# Substitutions in a minibinder against a Flavobacteriaceae DUF2528 family protein

Target, a DUF2528 family protein: MAIKKYTIEYDNWECVIQFNTEKFTEALLNECLNFFVWQYDKKGDLYAEYAKKLAKQVLHLSMDYNKQGIINNFDEEGYPSLKGKDGVKLVSCDTWTFEDDFFTIINAE

Starting binder, 68 residues: PPAFLERGKIGRTLEEYIERRARELMATERRALARAGSRRDVARVRRALAMFKSDLLGGSAVPKRYLQ

Computed backbone of the complex, before any changes:
């Protein structure tokens, strides 16, 4: 299948990253992984390894921005667009909110 | 190669790259801590940012071209 989708979780925060492997080919994936000095499991699922690296940058931006703001500001060298034009799409992303702890459900019916 | 792999400016040094990224992290920290409403929120923000700072200072999130 040409589409690979990953949910990445960190500390009760998550995002979903999707690859179109016909555009974001294995060759391009390897170029992107090797652009940085990152450590990753070279014998594992390389799309999953890369998704984790992308999610780390997404998490950083999520402290300032909602999803569209993250996409608009995902402009650091070595990172693809998250709109899908390079074959990488940010499908969803939690907000990094600090007030959720005060909301409780008292009764659900 | 795709343009996003060639975005870096000619003449930038490793020190300039790290300084810029560190400034961005510090600004993000200041804004996120200003919004944090509890000690738990502060700890959560500091934990995430410590991870980013450690990666940057340890050189593990740096484009290879700066390590000649």
């Amino acid at each position: 299948m040409a589409i690979k989708k990953y949910t990445i979780e960190y500390d009760n925060w998550e995002c979903v990253i999707q690859f179109n492997t016909e555009k974001f080919t294995e060759a391009l994936l390897n170029e992107c992984l090797n652009f940085f000095v990152w450590q990753y499991d070279k014998k594992g699922d390389l799309y999953a390894e890369y998704a984790k690296k992308l999610a780390k940058q997404v998490l950083h931006l999520s402290m300032d921005y909602n999803k569209q703001g993250i996409i608009n500001n995902f402009d650091e060298e070595g990172y693809p667009s998250l709109k899908g034009k390079d074959g990488v799409k940010l499908v969803s992303c939690d907000t990094w909110t600090f007030e959720d702890d005060f909301f409780t459900i008292i009764n659900a019916e | 190669p795709p343009a996003f792999l060639e975005r870096g400016k000619i003449g930038r040094t490793l020190e300039e790259y790290i300084e810029r990224r560190a400034r961005e992290l510090m600004a993000t920290e200041r804004r996120a801590l200003a919004r944090a409403g509890s000690r738990r929120d502060v700890a959560r923000v500091r934990r995430a940012l410590a991870m980013f700072k450690s990666d940057l200072l340890g050189g593990s999130a740096v484009p290879k071209r700066y390590l000649q």

The binder's two helices lie against target residues K56 to D64, flanked by D11, E76, W96 and F98. Its terminal loops meet the target around F35 to V37 and G78 to P80. The starting binder is the first lead. Every structure and binding effect described here is computed, not measured.

## L25P/R44K

Binder L25, in helix 1, rests on target H60, while R44, in helix 2, bonds to target D11 and touches W96. This mutant should bind far less tightly than the current lead. P25 loses H60, and K44 keeps only W96. Proline probably distorts the helix, though either change could be responsible.

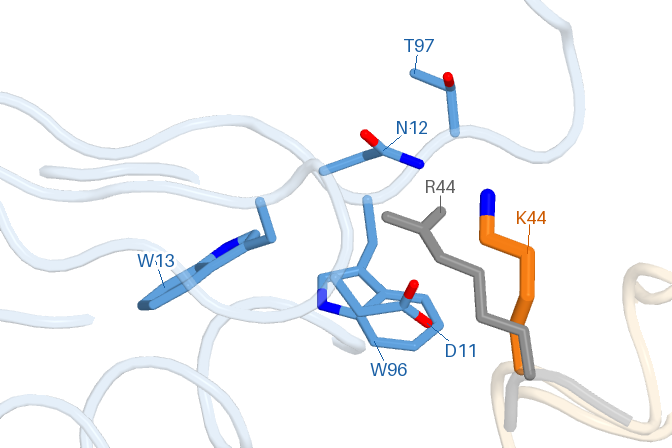
R44K near target D11 and W96, with the old side chain gray, the new one orange and target residues blue. Dashes in these pictures mark polar contacts in a single prediction; a bond that most other predictions lack is treated as absent in the text.

## P63A

Binder P63, in the C-terminal loop, nestles against target F35, F36 and E77. The binder bearing P63A is predicted to stick much worse than the current lead. Alanine makes no steady contact, and neighboring backbone hydrogen bonds to target F35 and V37 disappear, suggesting that the rigid ring positions the loop.

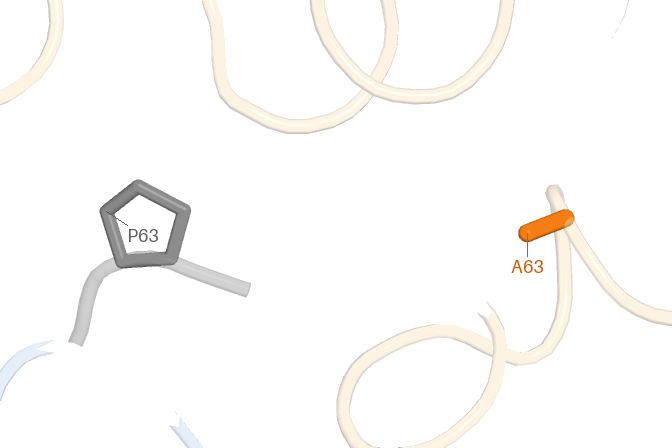
P63A, with the old binder overlaid on the new pose.

## A48Y/P63W

Binder A48, in helix 2, touches target W96, and P63 meets target F35, F36 and E77. Together, these changes are expected to hinder binding. Y48 adds target Y10, D11 and L59, but W63 retains only F35. The extra contacts may not offset losing proline, or tyrosine may crowd its site.

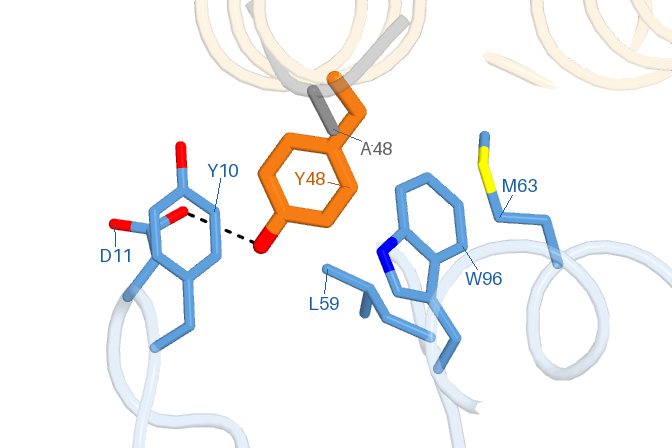
A48Y among target Y10, D11, L59 and W96.

## T28L/D41E

Binder T28, in helix 1, hydrogen-bonds to target H60 and D64 and touches M63; D41, in helix 2, meets target F98. In this model, the mutant appears no better or worse at binding. L28 still touches H60 and M63, and E41 keeps F98, so threonine's hydrogen bonds seem replaceable.

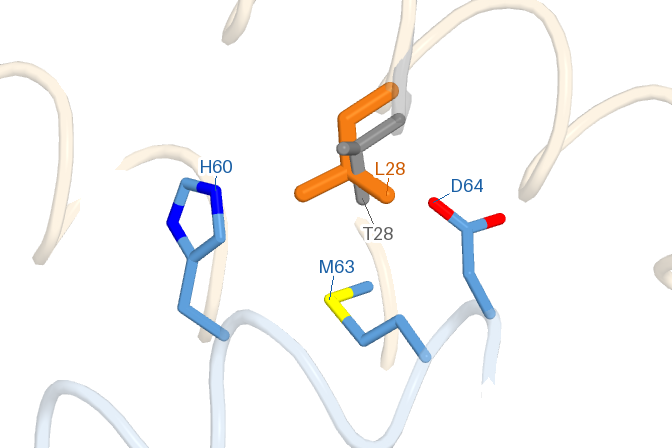
T28L beside target H60, M63 and D64.

## T28Y

This change puts an aromatic ring where binder T28 meets target H60, M63 and D64. The computed result is weaker binding. Y28 touches H60 and D64 but loses M63 and the hydrogen bonds. Tyrosine is probably too bulky for a space that accepts leucine.

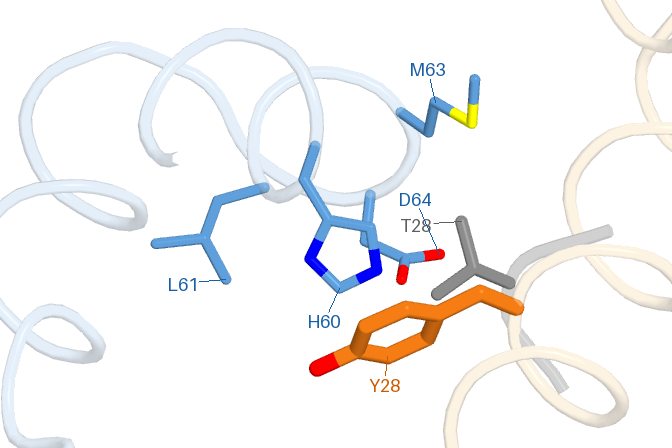
T28Y beside target H60, M63 and D64.

## R40N

Binder R40, in helix 2, has no steady target contact. Predicted binding strength for R40N seems level with the current lead. Asparagine only grazes target D101, consistent with a peripheral position.

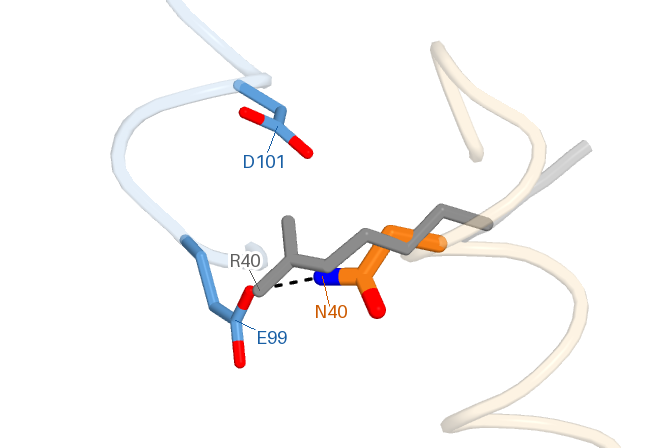
R40N near target E99 and D101.

## R44V/L49G

In helix 2, binder R44 engages target D11 and W96, and L49 leans on target M63. The mutant should bind far less tightly than the current lead. V44 keeps only W96, and G49 touches nothing steadily. The lost salt bridge, lost nonpolar surface and glycine's flexibility may all contribute.

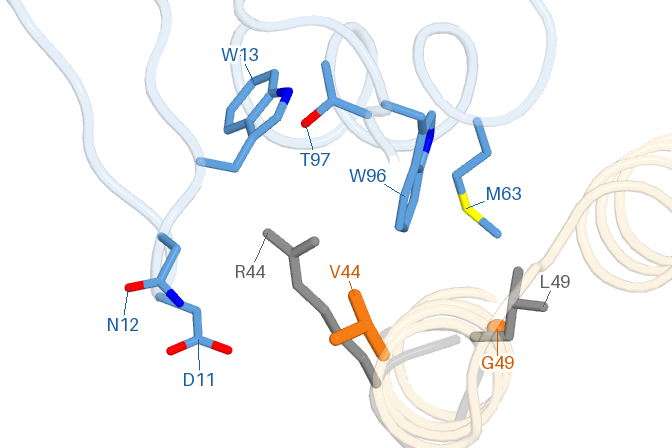
R44V/L49G near target D11, M63 and W96.

## R35G

Binder R35, in helix 1, hydrogen-bonds to the backbone of target M63. The binder bearing R35G is predicted to stick worse than the current lead. That bond vanishes while other contacts hold, so its loss, perhaps with a looser helix, is the likely cause.

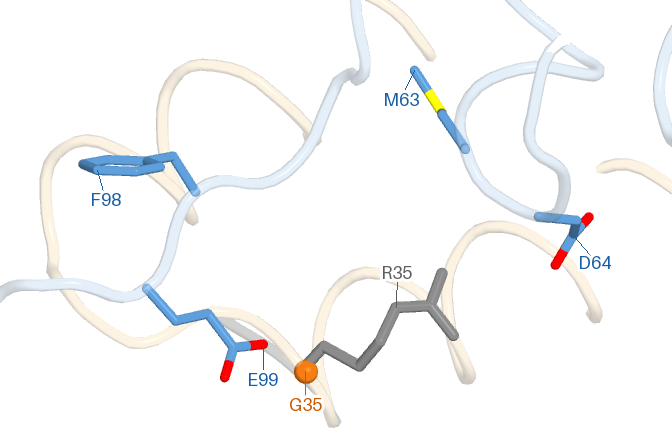
R35G near target M63, D64 and F98.

## R21A

Binder R21, in helix 1, hydrogen-bonds to target Q57 and forms a salt bridge with E76. For this binder, R21A is modelled as binding-neutral. Alanine loses both partners, while binder F52 gains target M63 and binder S60 gains target W38. Arginine's bonds may be worth little, or these gains may compensate.

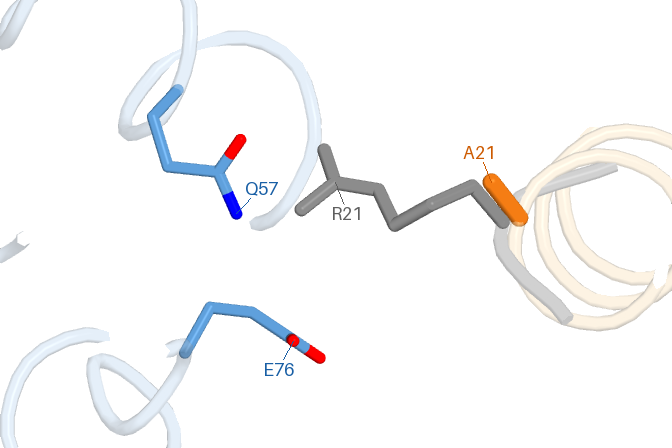
R21A near target Q57 and E76.

## E6Y

Binder E6, in the N-terminal loop, makes no lasting target contact. In this model, E6Y appears to improve binding, and the mutant becomes the current lead. Y6 also lacks a steady partner and some contacts elsewhere lapse, so contacts do not explain the gain. Removing a negative charge might suit the target's acidic D75 to E77 stretch.

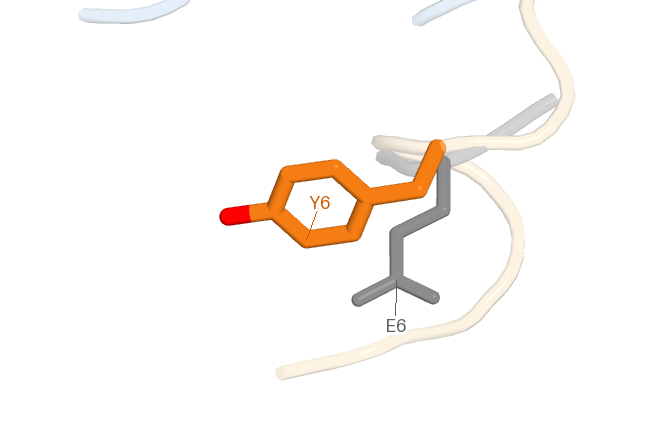
E6Y in the binder's N-terminal loop.

## R21P

Proline replaces binder R21, the partner of target Q57 and E76. The computation gives much weaker binding. P21 contacts neither, and binder R20 and T28 lose bonds to target E76 and H60, respectively. Since alanine is tolerated here, helix disruption is the likely cause.

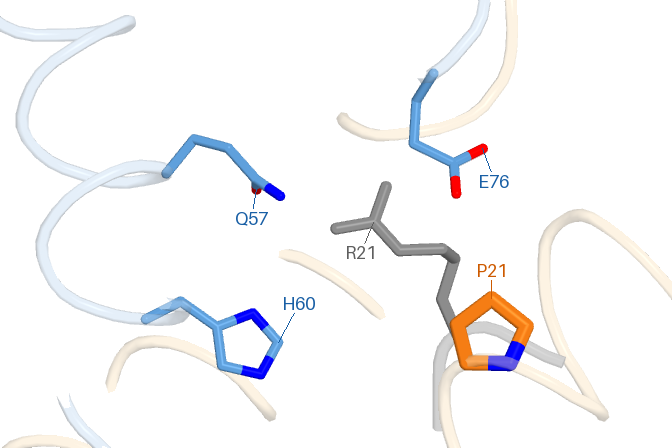
R21P near target Q57, H60 and E76.

## Y17R

Binder Y17, in helix 1, only brushes target F36 and E76. Predicted binding strength for Y17R is far lower than for the current lead. R17 forms salt bridges with target E76 and E77, yet binder T28 loses target H60. The new pairing may pull the helix out of position.

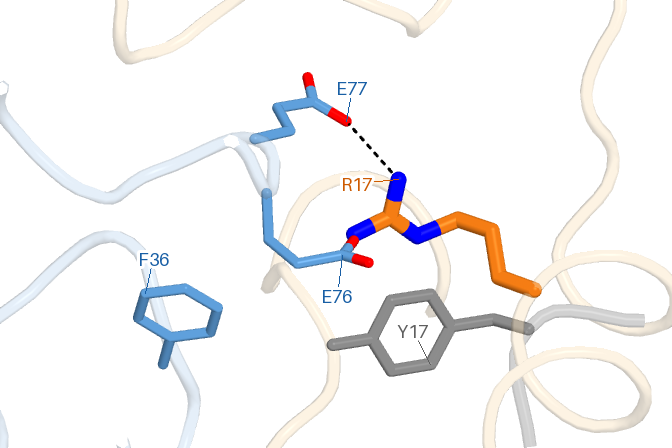
Y17R near target F36, E76 and E77.

## F52L

Binder F52, in helix 2, lies against target L59 and H60. The F52L mutant should bind more tightly than the current lead, and the change is carried forward with E6Y. L52 touches target K56 and H60, and binder D55 also settles against K56. The smaller nonpolar side chain may fit this helical surface better.

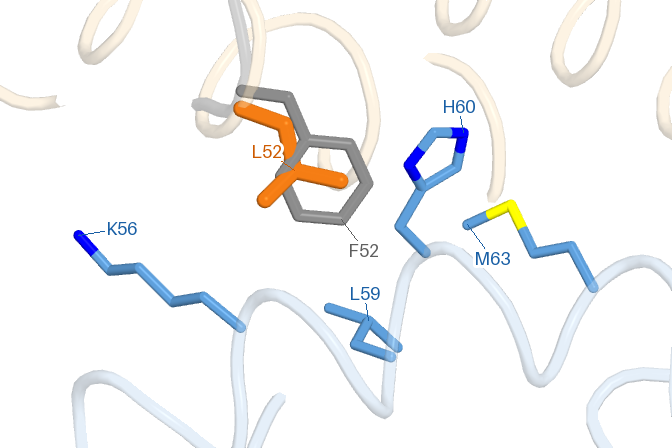
F52L beside target K56, L59 and H60.

## L5D/R21E

Binder L5, in the N-terminal loop, touches target F35 and G78, while R21 bonds to target Q57 and E76. This mutant is expected to stick worse than the current lead. Neither new residue holds a contact, and the loop loses hydrogen bonds to target G78 and Y79. Aspartate may suit the nonpolar patch poorly, and glutamate may repel E76.

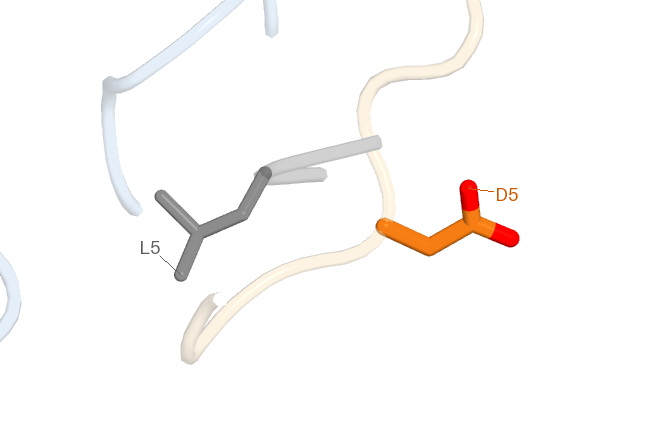
L5D, with the old binder overlaid on the new pose.

## L52E

Binder L52 sits against target K56 and H60. For this binder, L52E is predicted to hinder binding. E52 touches the same pair but forms no salt bridge with K56. The site probably prefers a nonpolar group to a partly buried charge.

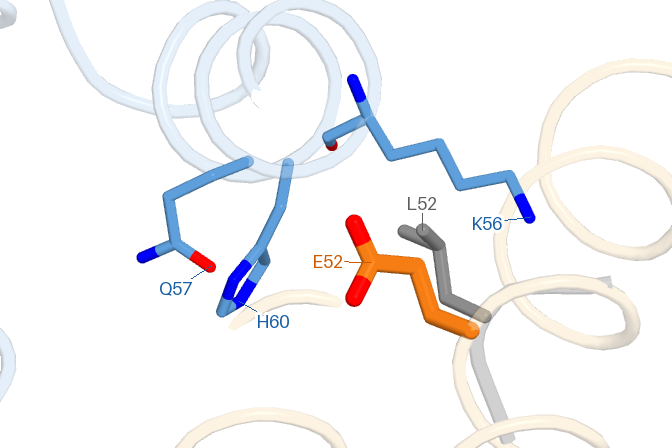
L52E beside target K56, Q57 and H60.

## K9Y/G11S

Binder K9 and G11, in the N-terminal loop, have no steady target partners. In this model, the pair of changes appears to improve binding, and both join the current lead. Y9 grazes target E77, S11 stays free, and binder I10 now rests on E77. The loop may be better arranged, but neither change can be credited alone.

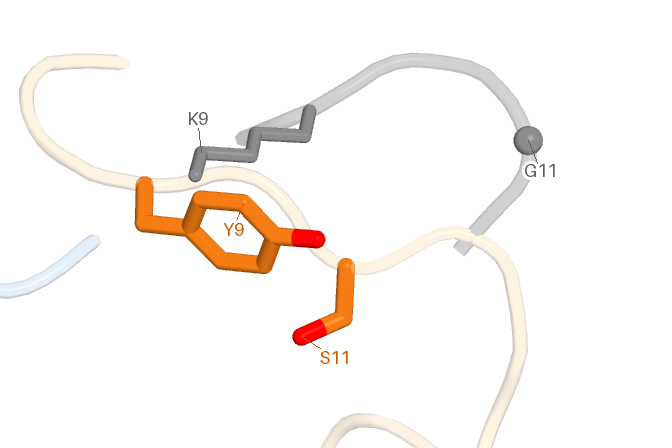
K9Y/G11S, with the old binder overlaid on the new pose.

## A36Y

Binder A36, between the helices, lightly touches target F98. Computed binding for A36Y is essentially unaltered, and the change is not kept. Y36 only skims target W96 and T97, probably burying too little surface to matter.

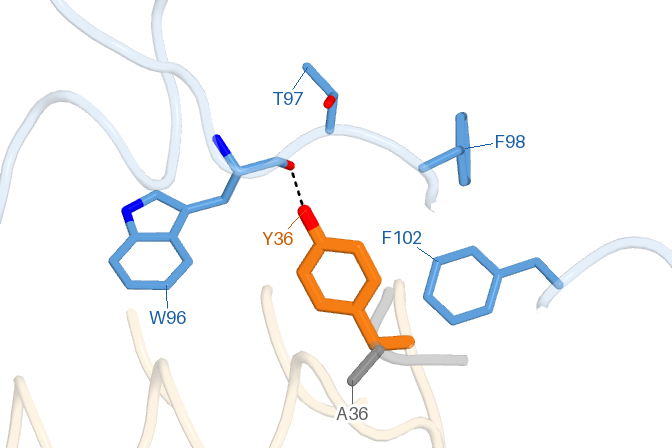
A36Y near target W96, T97 and F98.

## M51V

Binder M51, in helix 2, contacts target Y10 and K56. Modelled binding strength for M51V seems level with the current lead, which stays in place. The shorter valine hardly reaches either residue, suggesting that these contacts contribute little.

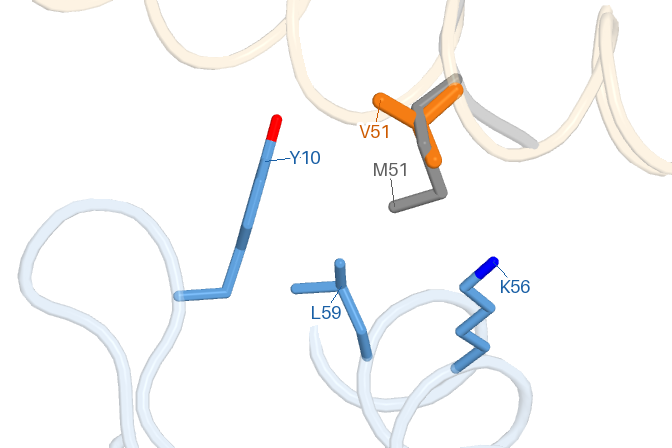
M51V near target Y10, K56 and L59.

## A48K/K64S

Binder A48 touches target W96, while K64, in the C-terminal loop, lies along target N34 to V37. The mutant should bind far less tightly than the current lead. K48 adds target Y10 and L59 and a salt bridge with D11. S64 hydrogen-bonds to target N34 and F35 but loses lysine's broad contact. Burying a charge at 48 or shortening the side chain at 64 could explain the drop.

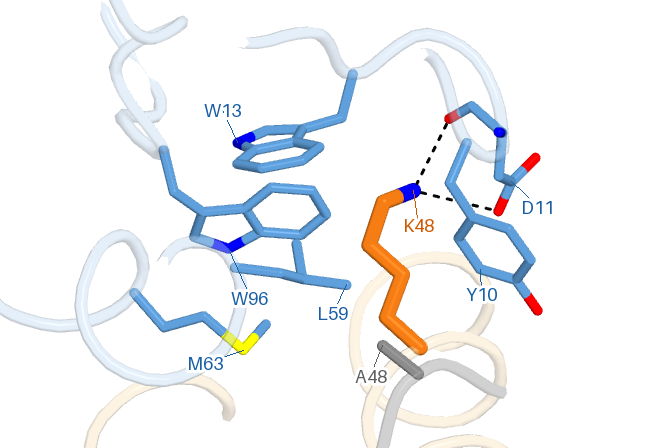
A48K among target Y10, D11, L59 and W96.

## The best design and what the target favors

The best design carries E6Y/K9Y/G11S/F52L and is predicted to bind far better than the start, with a confidently modelled interface.

Its sequence: PPAFLYRGYISRTLEEYIERRARELMATERRALARAGSRRDVARVRRALAMLKSDLLGGSAVPKRYLQ

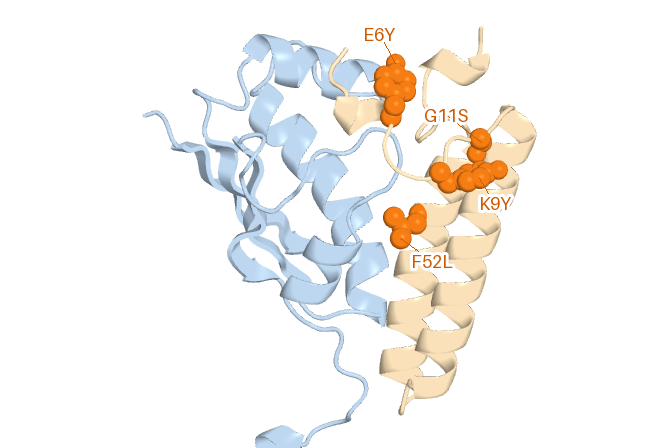
The final complex, with the target pale blue, the binder pale orange and changed side chains as orange spheres.

Along the binder's helices, the predictions favor moderate, uncharged side chains facing target H60: leucine at 52, and threonine or leucine at 28. They also favor keeping Y17, and R35 for its bond to the backbone of target M63. In the loops, they favor P63 against target F35 and F36, tyrosine at 6, which touches F35 in the final model, and the Y9/S11 pair.

Paired changes give less certain support for retaining binder L5, L25 and L49 as nonpolar contacts, a small A48, and the long side chains of R44 and K64. Binder positions 21, 36, 40 and 51 tolerate some substitution.

The predictions disfavor introducing proline or glycine at the helical interface positions tested, arginine at 17, tyrosine at 28 and glutamate at 52. Added contacts or salt bridges alone do not ensure better predicted binding.